A surface that mixes exposed hydrophobic side chains with many acidic ones poses a double problem for a binder, which has to cover the greasy parts while leaving the carboxylates with either water or a polar partner. This site on a DUF7684 domain-containing protein is such a surface, spread over helices, strands and nearby loops.

The target sequence is: MEKDCLDIRSYRIRANEAVHLSLPEQSYYIILAVNTDQILPEWRNWICEQIVYSRLCIQAMVAGHECSIWDDVLDETYLGFYNDQPPVDHCFMTTWHENETLEDITEFAKFSMELENVSNLVIVHIE

The starting design, a 65-residue minibinder, is: SEKLRRLITSFKEFVENLAEALANGDEGVYSSKMKFAGISKEEIEELLEKYKKALEEVIEILEAQ

The two are predicted to dock like this:
Amino acid sequence: MEKDCLDIRSYRIRANEAVHLSLPEQSYYIILAVNTDQILPEWRNWICEQIVYSRLCIQAMVAGHECSIWDDVLDETYLGFYNDQPPVDHCFMTTWHENETLEDITEFAKFSMELENVSNLVIVHIE
Amino acid sequence: SEKLRRLITSFKEFVENLAEALANGDEGVYSSKMKFAGISKEEIEELLEKYKKALEEVIEILEAQ
């Protein structure tokens, strides 16, 4: 197994409050752990825009409340950003996870990151 | 170990979702738990092969224990 150094950022943000995500300046995976269902759609859009507009997210993995809606919004944001013509050499995957622990999602992410040669993981707890 | 078995389960699900996305044709690129915005079928096929190989390697590690 390679001995590459992973850079893992983990932090909490409060739903519906103005915030700029702390995102890497290199390719990254992001896990959104959504712990509240009291989310304004416009705020969700703004969070998804920050991830998509970074142009560096390879995979976004959403767990918790309304995770499939977050997945839909990320996908719609990505396609809208590129006018339905995303670059052929850019991969953006979104997944949503019901009834999985954060530990298991994180372990899958780490293994997948090794396969994709990505060294940055962001874990955001939305409360 | 139990961690390795759970990882195998996660990889199997990911592979199944990639295969489902390939099967959906003109209705868009999706599965029951995954969406692939702006990714061509050829790119999904490449991902599928990559993750199948990774799954085989993880299974071999488990069986060697």
């Amino acid at each position: 197994m390679e001995k590459d150094c992973l850079d893992i950022r983990s932090y909490r943000i409060r739903a519906n409050e103005a915030v700029h995500l702390s995102l890497p300046e290199q390719s990254y995976y992001i896990i959104l752990a959504v712990n509240t269902d009291q989310i304004l759609p416009e705020w969700r859009n703004w969070i998804c825009e920050q991830i998509v507009y970074s142009r560096l997210c390879i995979q976004a993995m959403v767990a918790g409340h309304e995770c499939s809606i977050w997945d839909d919004v990320l996908d719609e944001t990505y396609l809208g950003f590129y006018n339905d013509q995303p670059p052929v050499d850019h991969c953006f995957m979104t997944t949503w996870h019901e009834n999985e622990t954060l530990e298991d999602i994180t372990e899958f992410a780490k293994f997948s990151m090794e396969l994709e040669n990505v060294s940055n993981l962001v874990i955001v707890h939305i409360e | 170990s139990e961690k390795l078995r759970r990882l195998i389960t996660s990889f199997k699900e990911f592979v199944e979702n990639l295969a489902e996305a390939l099967a959906n044709g003109d209705e868009g690129v999706y599965s029951s738990k995954m969406k692939f915005a702006g990714i061509s079928k050829e790119e999904i096929e490449e991902l599928l092969e990559k993750y199948k190989k990774a799954l085989e390697e993880v299974i071999e590690i488990l069986e060697a224990q």

Every structure, contact and effect on binding described here is predicted by computation rather than measured.

The binder meets the target with two helices and the loop between them. Its helices lie against the target's Phe108, Phe111 and Leu115, while its loop runs along the target strand from Met93 to Trp96. Each step makes one change to the reference, the best binder so far, and is judged against it.

Valine in place of Phe14, in the binder's first helix, is predicted to diminish binding. The phenylalanine rests against the target's Phe108, whereas the valine variant cannot be placed on the target with confidence. A short, branched side chain probably cannot reproduce the contact between two aromatic rings. The starting design remains the reference.

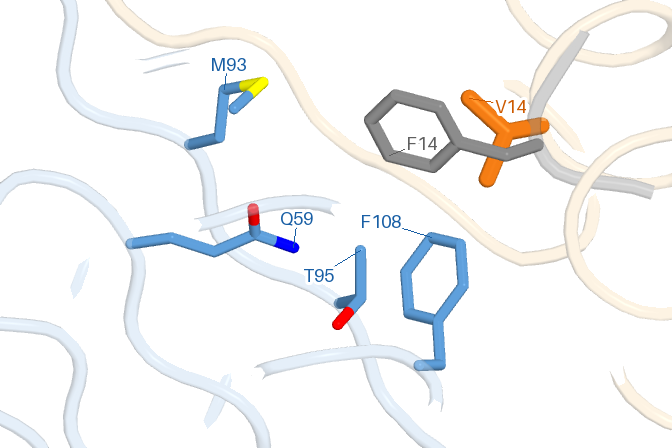
Valine in place of Phe14, with the old side chain in gray, the new one in orange, and target residues including Met93 and Phe108 in blue. Here and below, any dashes link polar atoms that lie close in one sampled model; the text goes by what most predictions agree on, which may be fewer bonds.

In the loop, leucine in place of Ala37 is computed to be strongly unfavorable. The alanine sits against the target's Tyr78 and Leu79, and with leucine no reliable complex emerges. Those neighbors are hydrophobic, but there may be no room beside them for three more carbons. Alanine stays.

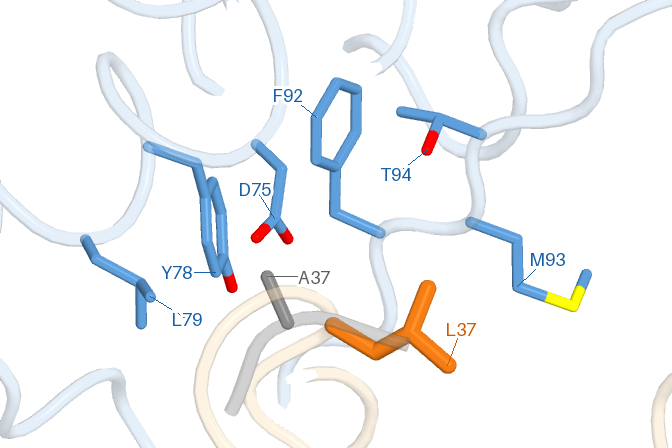
Leucine in place of Ala37, overlaid on the reference pose near the target's Asp75, Tyr78 and Leu79.

Arginine in place of Lys50, in the second helix, is predicted to be neutral. Both side chains form a salt bridge with the target's Glu116, suggesting that either positive group will serve. The binder's Tyr51 loses its hydrogen bond to that glutamate, with no evident net cost. The reference keeps lysine.

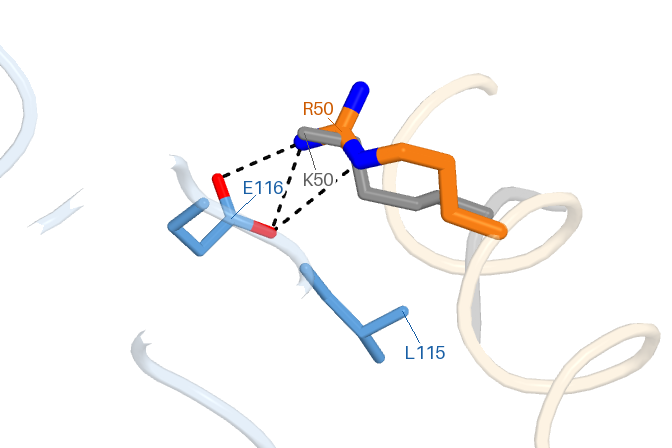
Arginine in place of Lys50, beside the target's Leu115 and Glu116.

With isoleucine in place of Gly38, predicted binding is about the same. The loop glycine only grazes the target's Pro86, while isoleucine reaches the target's Leu79. An added hydrophobic contact need not bring a gain, and this change is not carried forward.

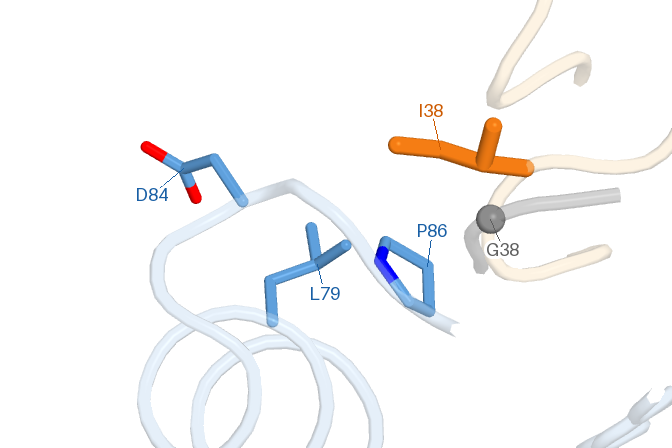
Isoleucine in place of Gly38, with the target's Leu79, Asp84 and Pro86.

Valine in place of Met34, also in the loop, is computed to be neutral. Both residues lie against the target's Thr95, so in this setting the shorter side chain seems to reach far enough. Methionine is retained.

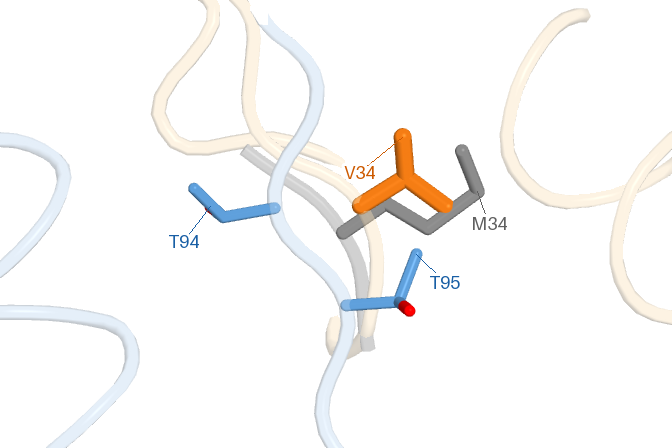
Valine in place of Met34, next to the target's Thr94 and Thr95.

Leucine in place of Phe14 is predicted to diminish binding sharply. The ring that met the target's Phe108 is gone, and the binder's position becomes uncertain. Hydrophobicity alone appears insufficient here, although the contacts do not explain why leucine fares worse than the smaller valine. The change is dropped.

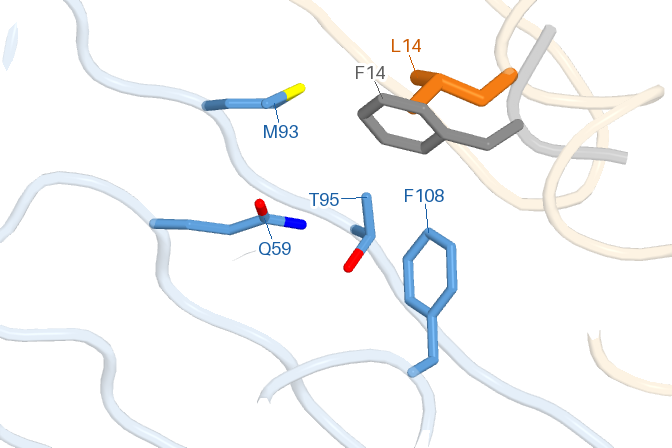
Leucine in place of Phe14, among the target's Gln59, Met93, Thr95 and Phe108.

In the first helix, histidine in place of Arg6 makes little difference to computed binding. Arginine both lies against the target's Asp104 and forms a salt bridge with it; histidine keeps the close contact without the bridge. That ion pair therefore looks dispensable, at least when another polar residue fills the space. Arginine stays.

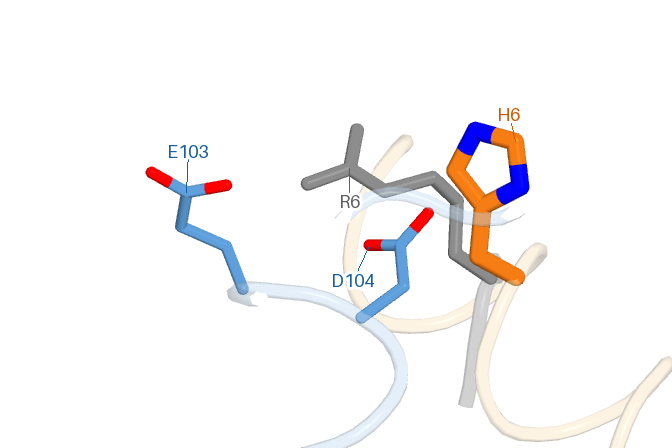
Histidine in place of Arg6, near the target's Glu103 and Asp104.

Tryptophan in place of Lys33 is predicted to be highly deleterious. The loop lysine only brushes the target's Thr94, Thr95 and Trp96, yet the variant has no dependable bound arrangement. A bulky, rigid indole may keep the loop from settling along the strand, so a position with little contact is not necessarily free to vary. The reference is unchanged.

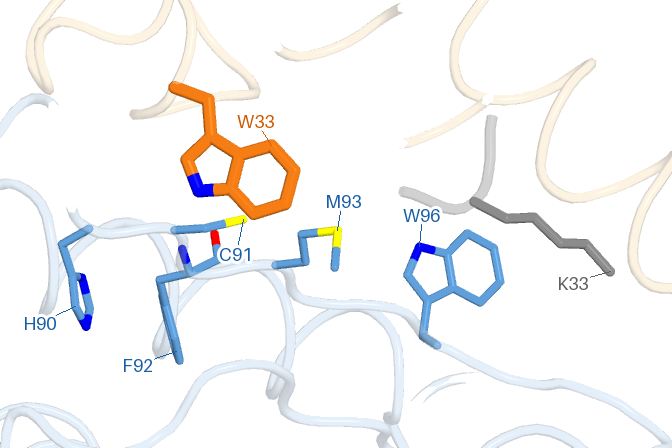
Tryptophan in place of Lys33, superimposed on the reference pose with the target's His90 through Met93 and Trp96.

Glutamine in place of Phe14 is computed to be unfavorable. An amide replaces the ring that touched the target's Phe108, and the model again leaves the binder's placement in doubt. Valine, leucine and glutamine differ in size and polarity but all fall short, which suggests that the broad, flat aromatic face is what matters. Phenylalanine remains.

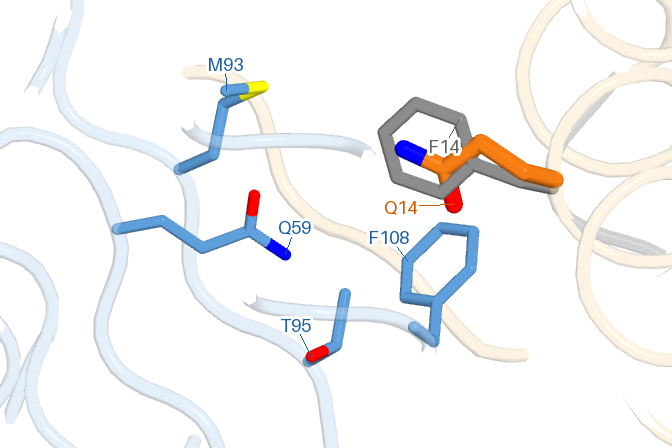
Glutamine in place of Phe14, shown with the target's Gln59, Met93, Thr95 and Phe108.

Leucine in place of Phe36 is predicted to boost binding greatly. Like phenylalanine, it contacts the target's Met93, and the differences appear elsewhere in the loop. The binder's Lys33 gains a backbone-to-backbone hydrogen bond with the target's Trp96, and the binder's Ile39 now reaches Met93 too. The smaller side chain plausibly lets the whole loop lie closer to the strand. This variant becomes the reference.

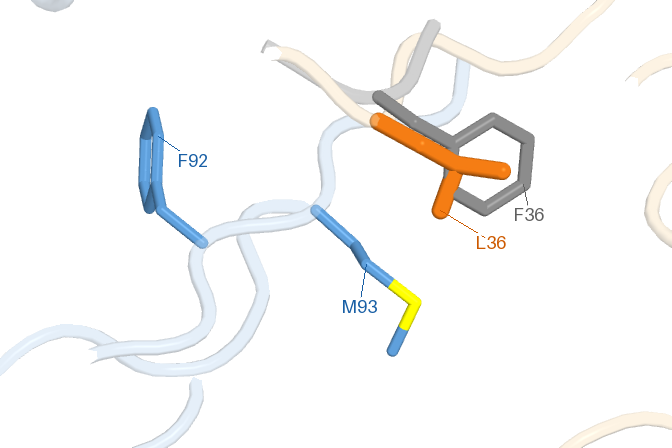
Leucine in place of Phe36, beside the target's Phe92 and Met93.

Leucine in place of Arg6 is computed to be very unfavorable. Arginine lies against the target's Asp104 and pairs with its charge, while the leucine variant yields no trustworthy complex. Histidine was tolerated here, albeit in the earlier reference, so the likely problem is a wholly nonpolar group next to a carboxylate that needs hydrogen bonds. Arginine is kept.

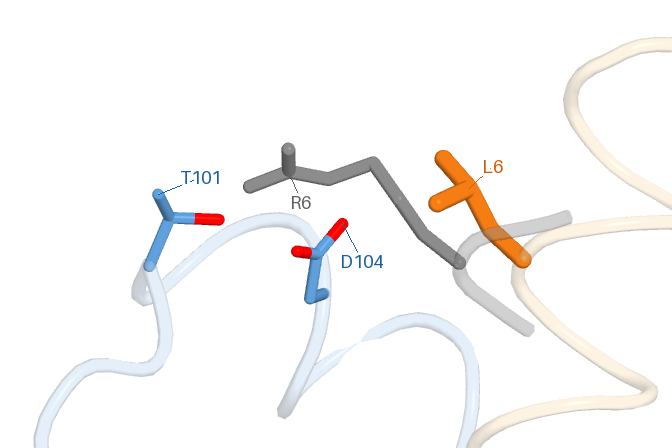
Leucine in place of Arg6, near the target's Thr101 and Asp104.

In the second helix, phenylalanine in place of Tyr51 is predicted to diminish binding severely. Tyrosine touches the target's Phe108, Ser112 and Leu115 and hydrogen-bonds to Ser112 and Glu116. Removing just its hydroxyl leaves the binder without a well-defined position. Since the bond to Glu116 was lost harmlessly when arginine replaced Lys50, the bond to Ser112, or having at least one of the two, may be what counts. Tyrosine stays.

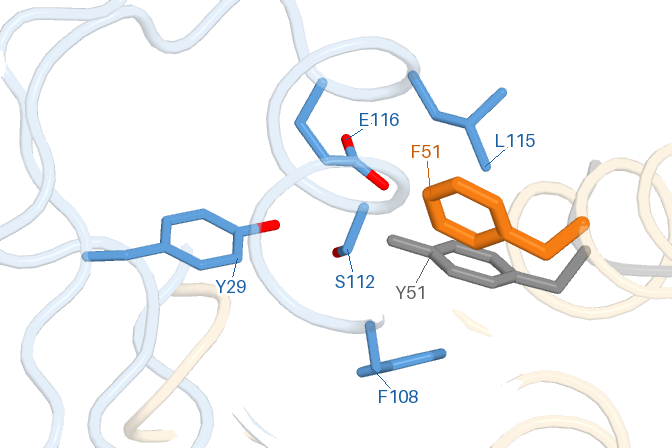
Phenylalanine in place of Tyr51, overlaid on the reference pose with the target's Phe108, Ser112, Leu115 and Glu116.

Tyrosine in place of Leu7, in the first helix, is predicted to be strongly deleterious. Leucine fits against the target's Phe108 and Phe111, but the tyrosine variant cannot be docked reliably. Aromatic neighbors do not guarantee that another ring will fit, and this one may be too long or may bury its hydroxyl without a partner. The reference keeps leucine.

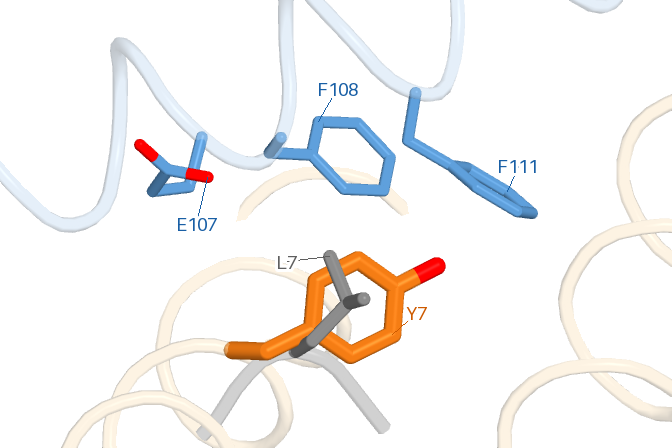
Tyrosine in place of Leu7, next to the target's Glu107, Phe108 and Phe111.

Tyrosine in place of Ile39, in the loop, is computed to be favorable. Isoleucine contacts the target's Cys91 and Met93; tyrosine keeps both and adds Phe92. The binder's Met34 also gains contact with Met93. The broader side chain probably covers more of this hydrophobic stretch, where the target's loop leads into its strand. The new reference carries both Leu36 and Tyr39.

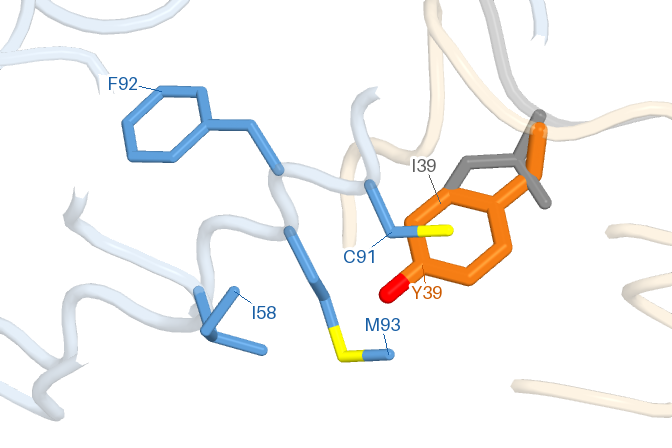
Tyrosine in place of Ile39, with the target's Ile58, Cys91, Phe92 and Met93.

Isoleucine in place of Leu36 is predicted to diminish binding. Either isomer touches the target's Met93, but with isoleucine the binder's Tyr39 loses its own contact with that methionine. Because the two side chains are the same size, shape is the likely cause: isoleucine branches next to the backbone and may shift the loop. Leucine is retained.

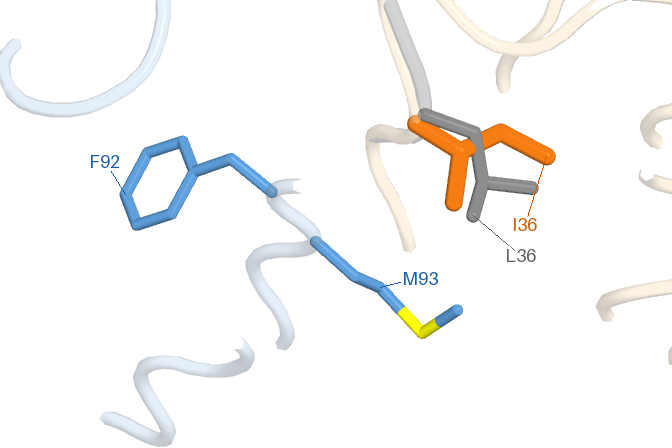
Isoleucine in place of Leu36, beside the target's Phe92 and Met93.

Valine in place of Met34, tried on the current reference, is predicted to be deleterious. Both residues contact the target's Met93 and Thr95, so the local contacts offer no explanation, though the binder's Tyr51 loses touch with the target's Phe108. The same change was neutral in the starting design. A loop that now fits more closely may be less forgiving, and a result from one background need not hold in another. Methionine stays.

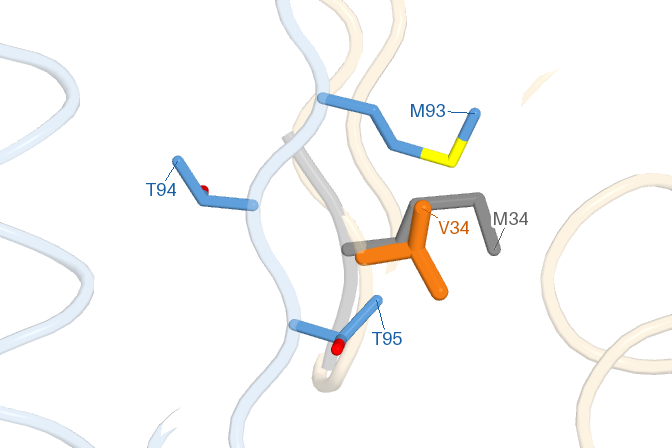
Valine in place of Met34, along the target's Met93, Thr94 and Thr95.

In the first helix, isoleucine in place of Phe11 is predicted to be beneficial. It preserves the contacts with the target's Phe108 and Phe111. Meanwhile, the binder's Tyr51 and Ala54 both gain contact with Phe111, and its Leu7 gives up Phe108. Less bulk at position 11 may allow the second helix to approach the target more closely. Ile11 joins Leu36 and Tyr39 in the reference.

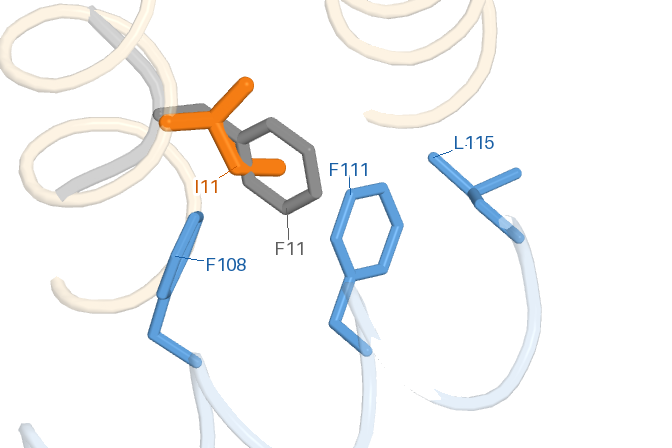
Isoleucine in place of Phe11, facing the target's Phe108, Phe111 and Leu115.

Proline in place of Glu43 leaves computed binding essentially unchanged. Glutamate only skims the target's Val88 and Cys91, and proline makes no consistent contact. The binder's Tyr39 loses the target's Met93, so losing that contact does not always carry a penalty. Proline often disrupts helices, but it may be tolerated here because it comes early in the second helix. The change is not kept.

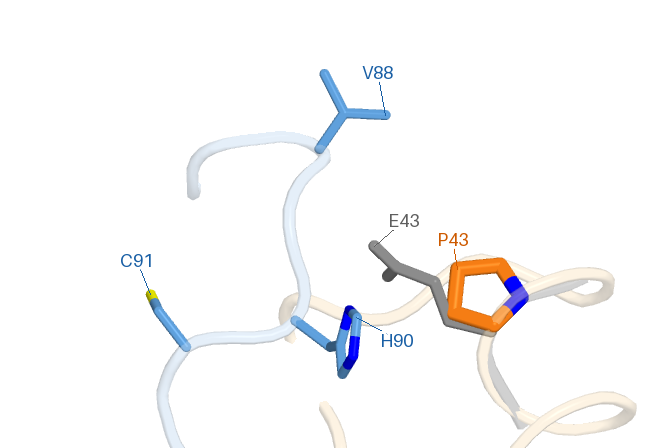
Proline in place of Glu43, near the target's Val88, His90 and Cys91.

Histidine in place of Lys33 is predicted to be neutral. Both residues lie against the target's Trp96 and form the same backbone hydrogen bond with it. A bond between backbones can survive a change of side chain, provided the replacement fits, as histidine seems to and the larger tryptophan apparently did not in the starting design. Lysine remains.

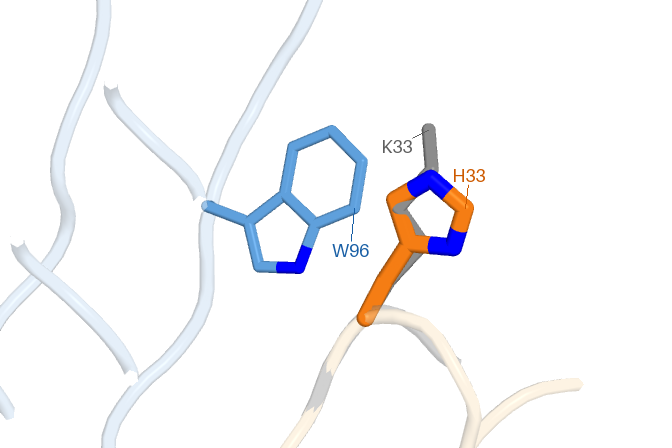
Histidine in place of Lys33, beside the target's Trp96.

The best design in this series has isoleucine in place of Phe11, leucine in place of Phe36 and tyrosine in place of Ile39. It is predicted to bind far better than the starting design, and its interface is modelled with confidence.

Its sequence is: SEKLRRLITSIKEFVENLAEALANGDEGVYSSKMKLAGYSKEEIEELLEKYKKALEEVIEILEAQ

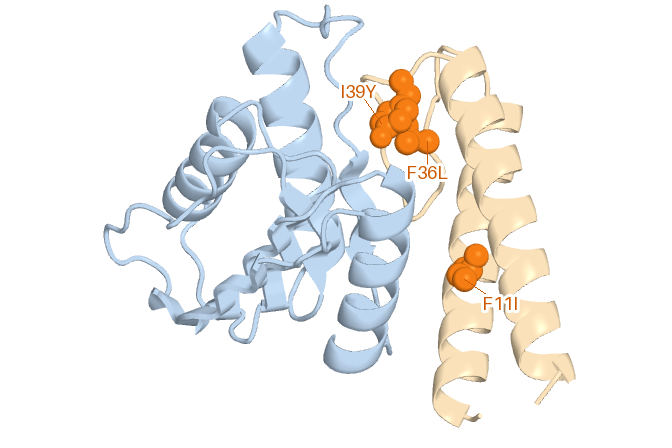
The final complex, with the target in pale blue, the binder in pale orange, and the binder's Ile11, Leu36 and Tyr39 as orange spheres.

The predictions favor a binder that covers two hydrophobic areas with side chains of well-matched size. At the target's Phe108 and Phe111, they favor an aromatic ring at binder position 14 and aliphatic residues at 7 and 11. Position 51 is best left as tyrosine, whose ring meets the target's Phe111 and Leu115 while its hydroxyl serves Ser112 and Glu116.

Around the target's Met93, the preferred loop has methionine at 34, leucine at 36 and tyrosine at 39, with a small alanine at 37 against the target's Tyr78 and Leu79. In this arrangement, the backbone at binder positions 33 and 35 hydrogen-bonds to the target's Trp96 and Thr94. The target's acidic residues are met by the binder's Arg6, Lys35 and Lys50, with histidine tolerated at 6 and arginine at 50.

The predictions argue against extra bulk at 7 and 37, tryptophan at 33, and branching next to the backbone at 34 or 36 in the final loop. They also disfavor losing the ring at 14, removing the hydroxyl at 51, or setting a nonpolar side chain at 6 against the target's Asp104.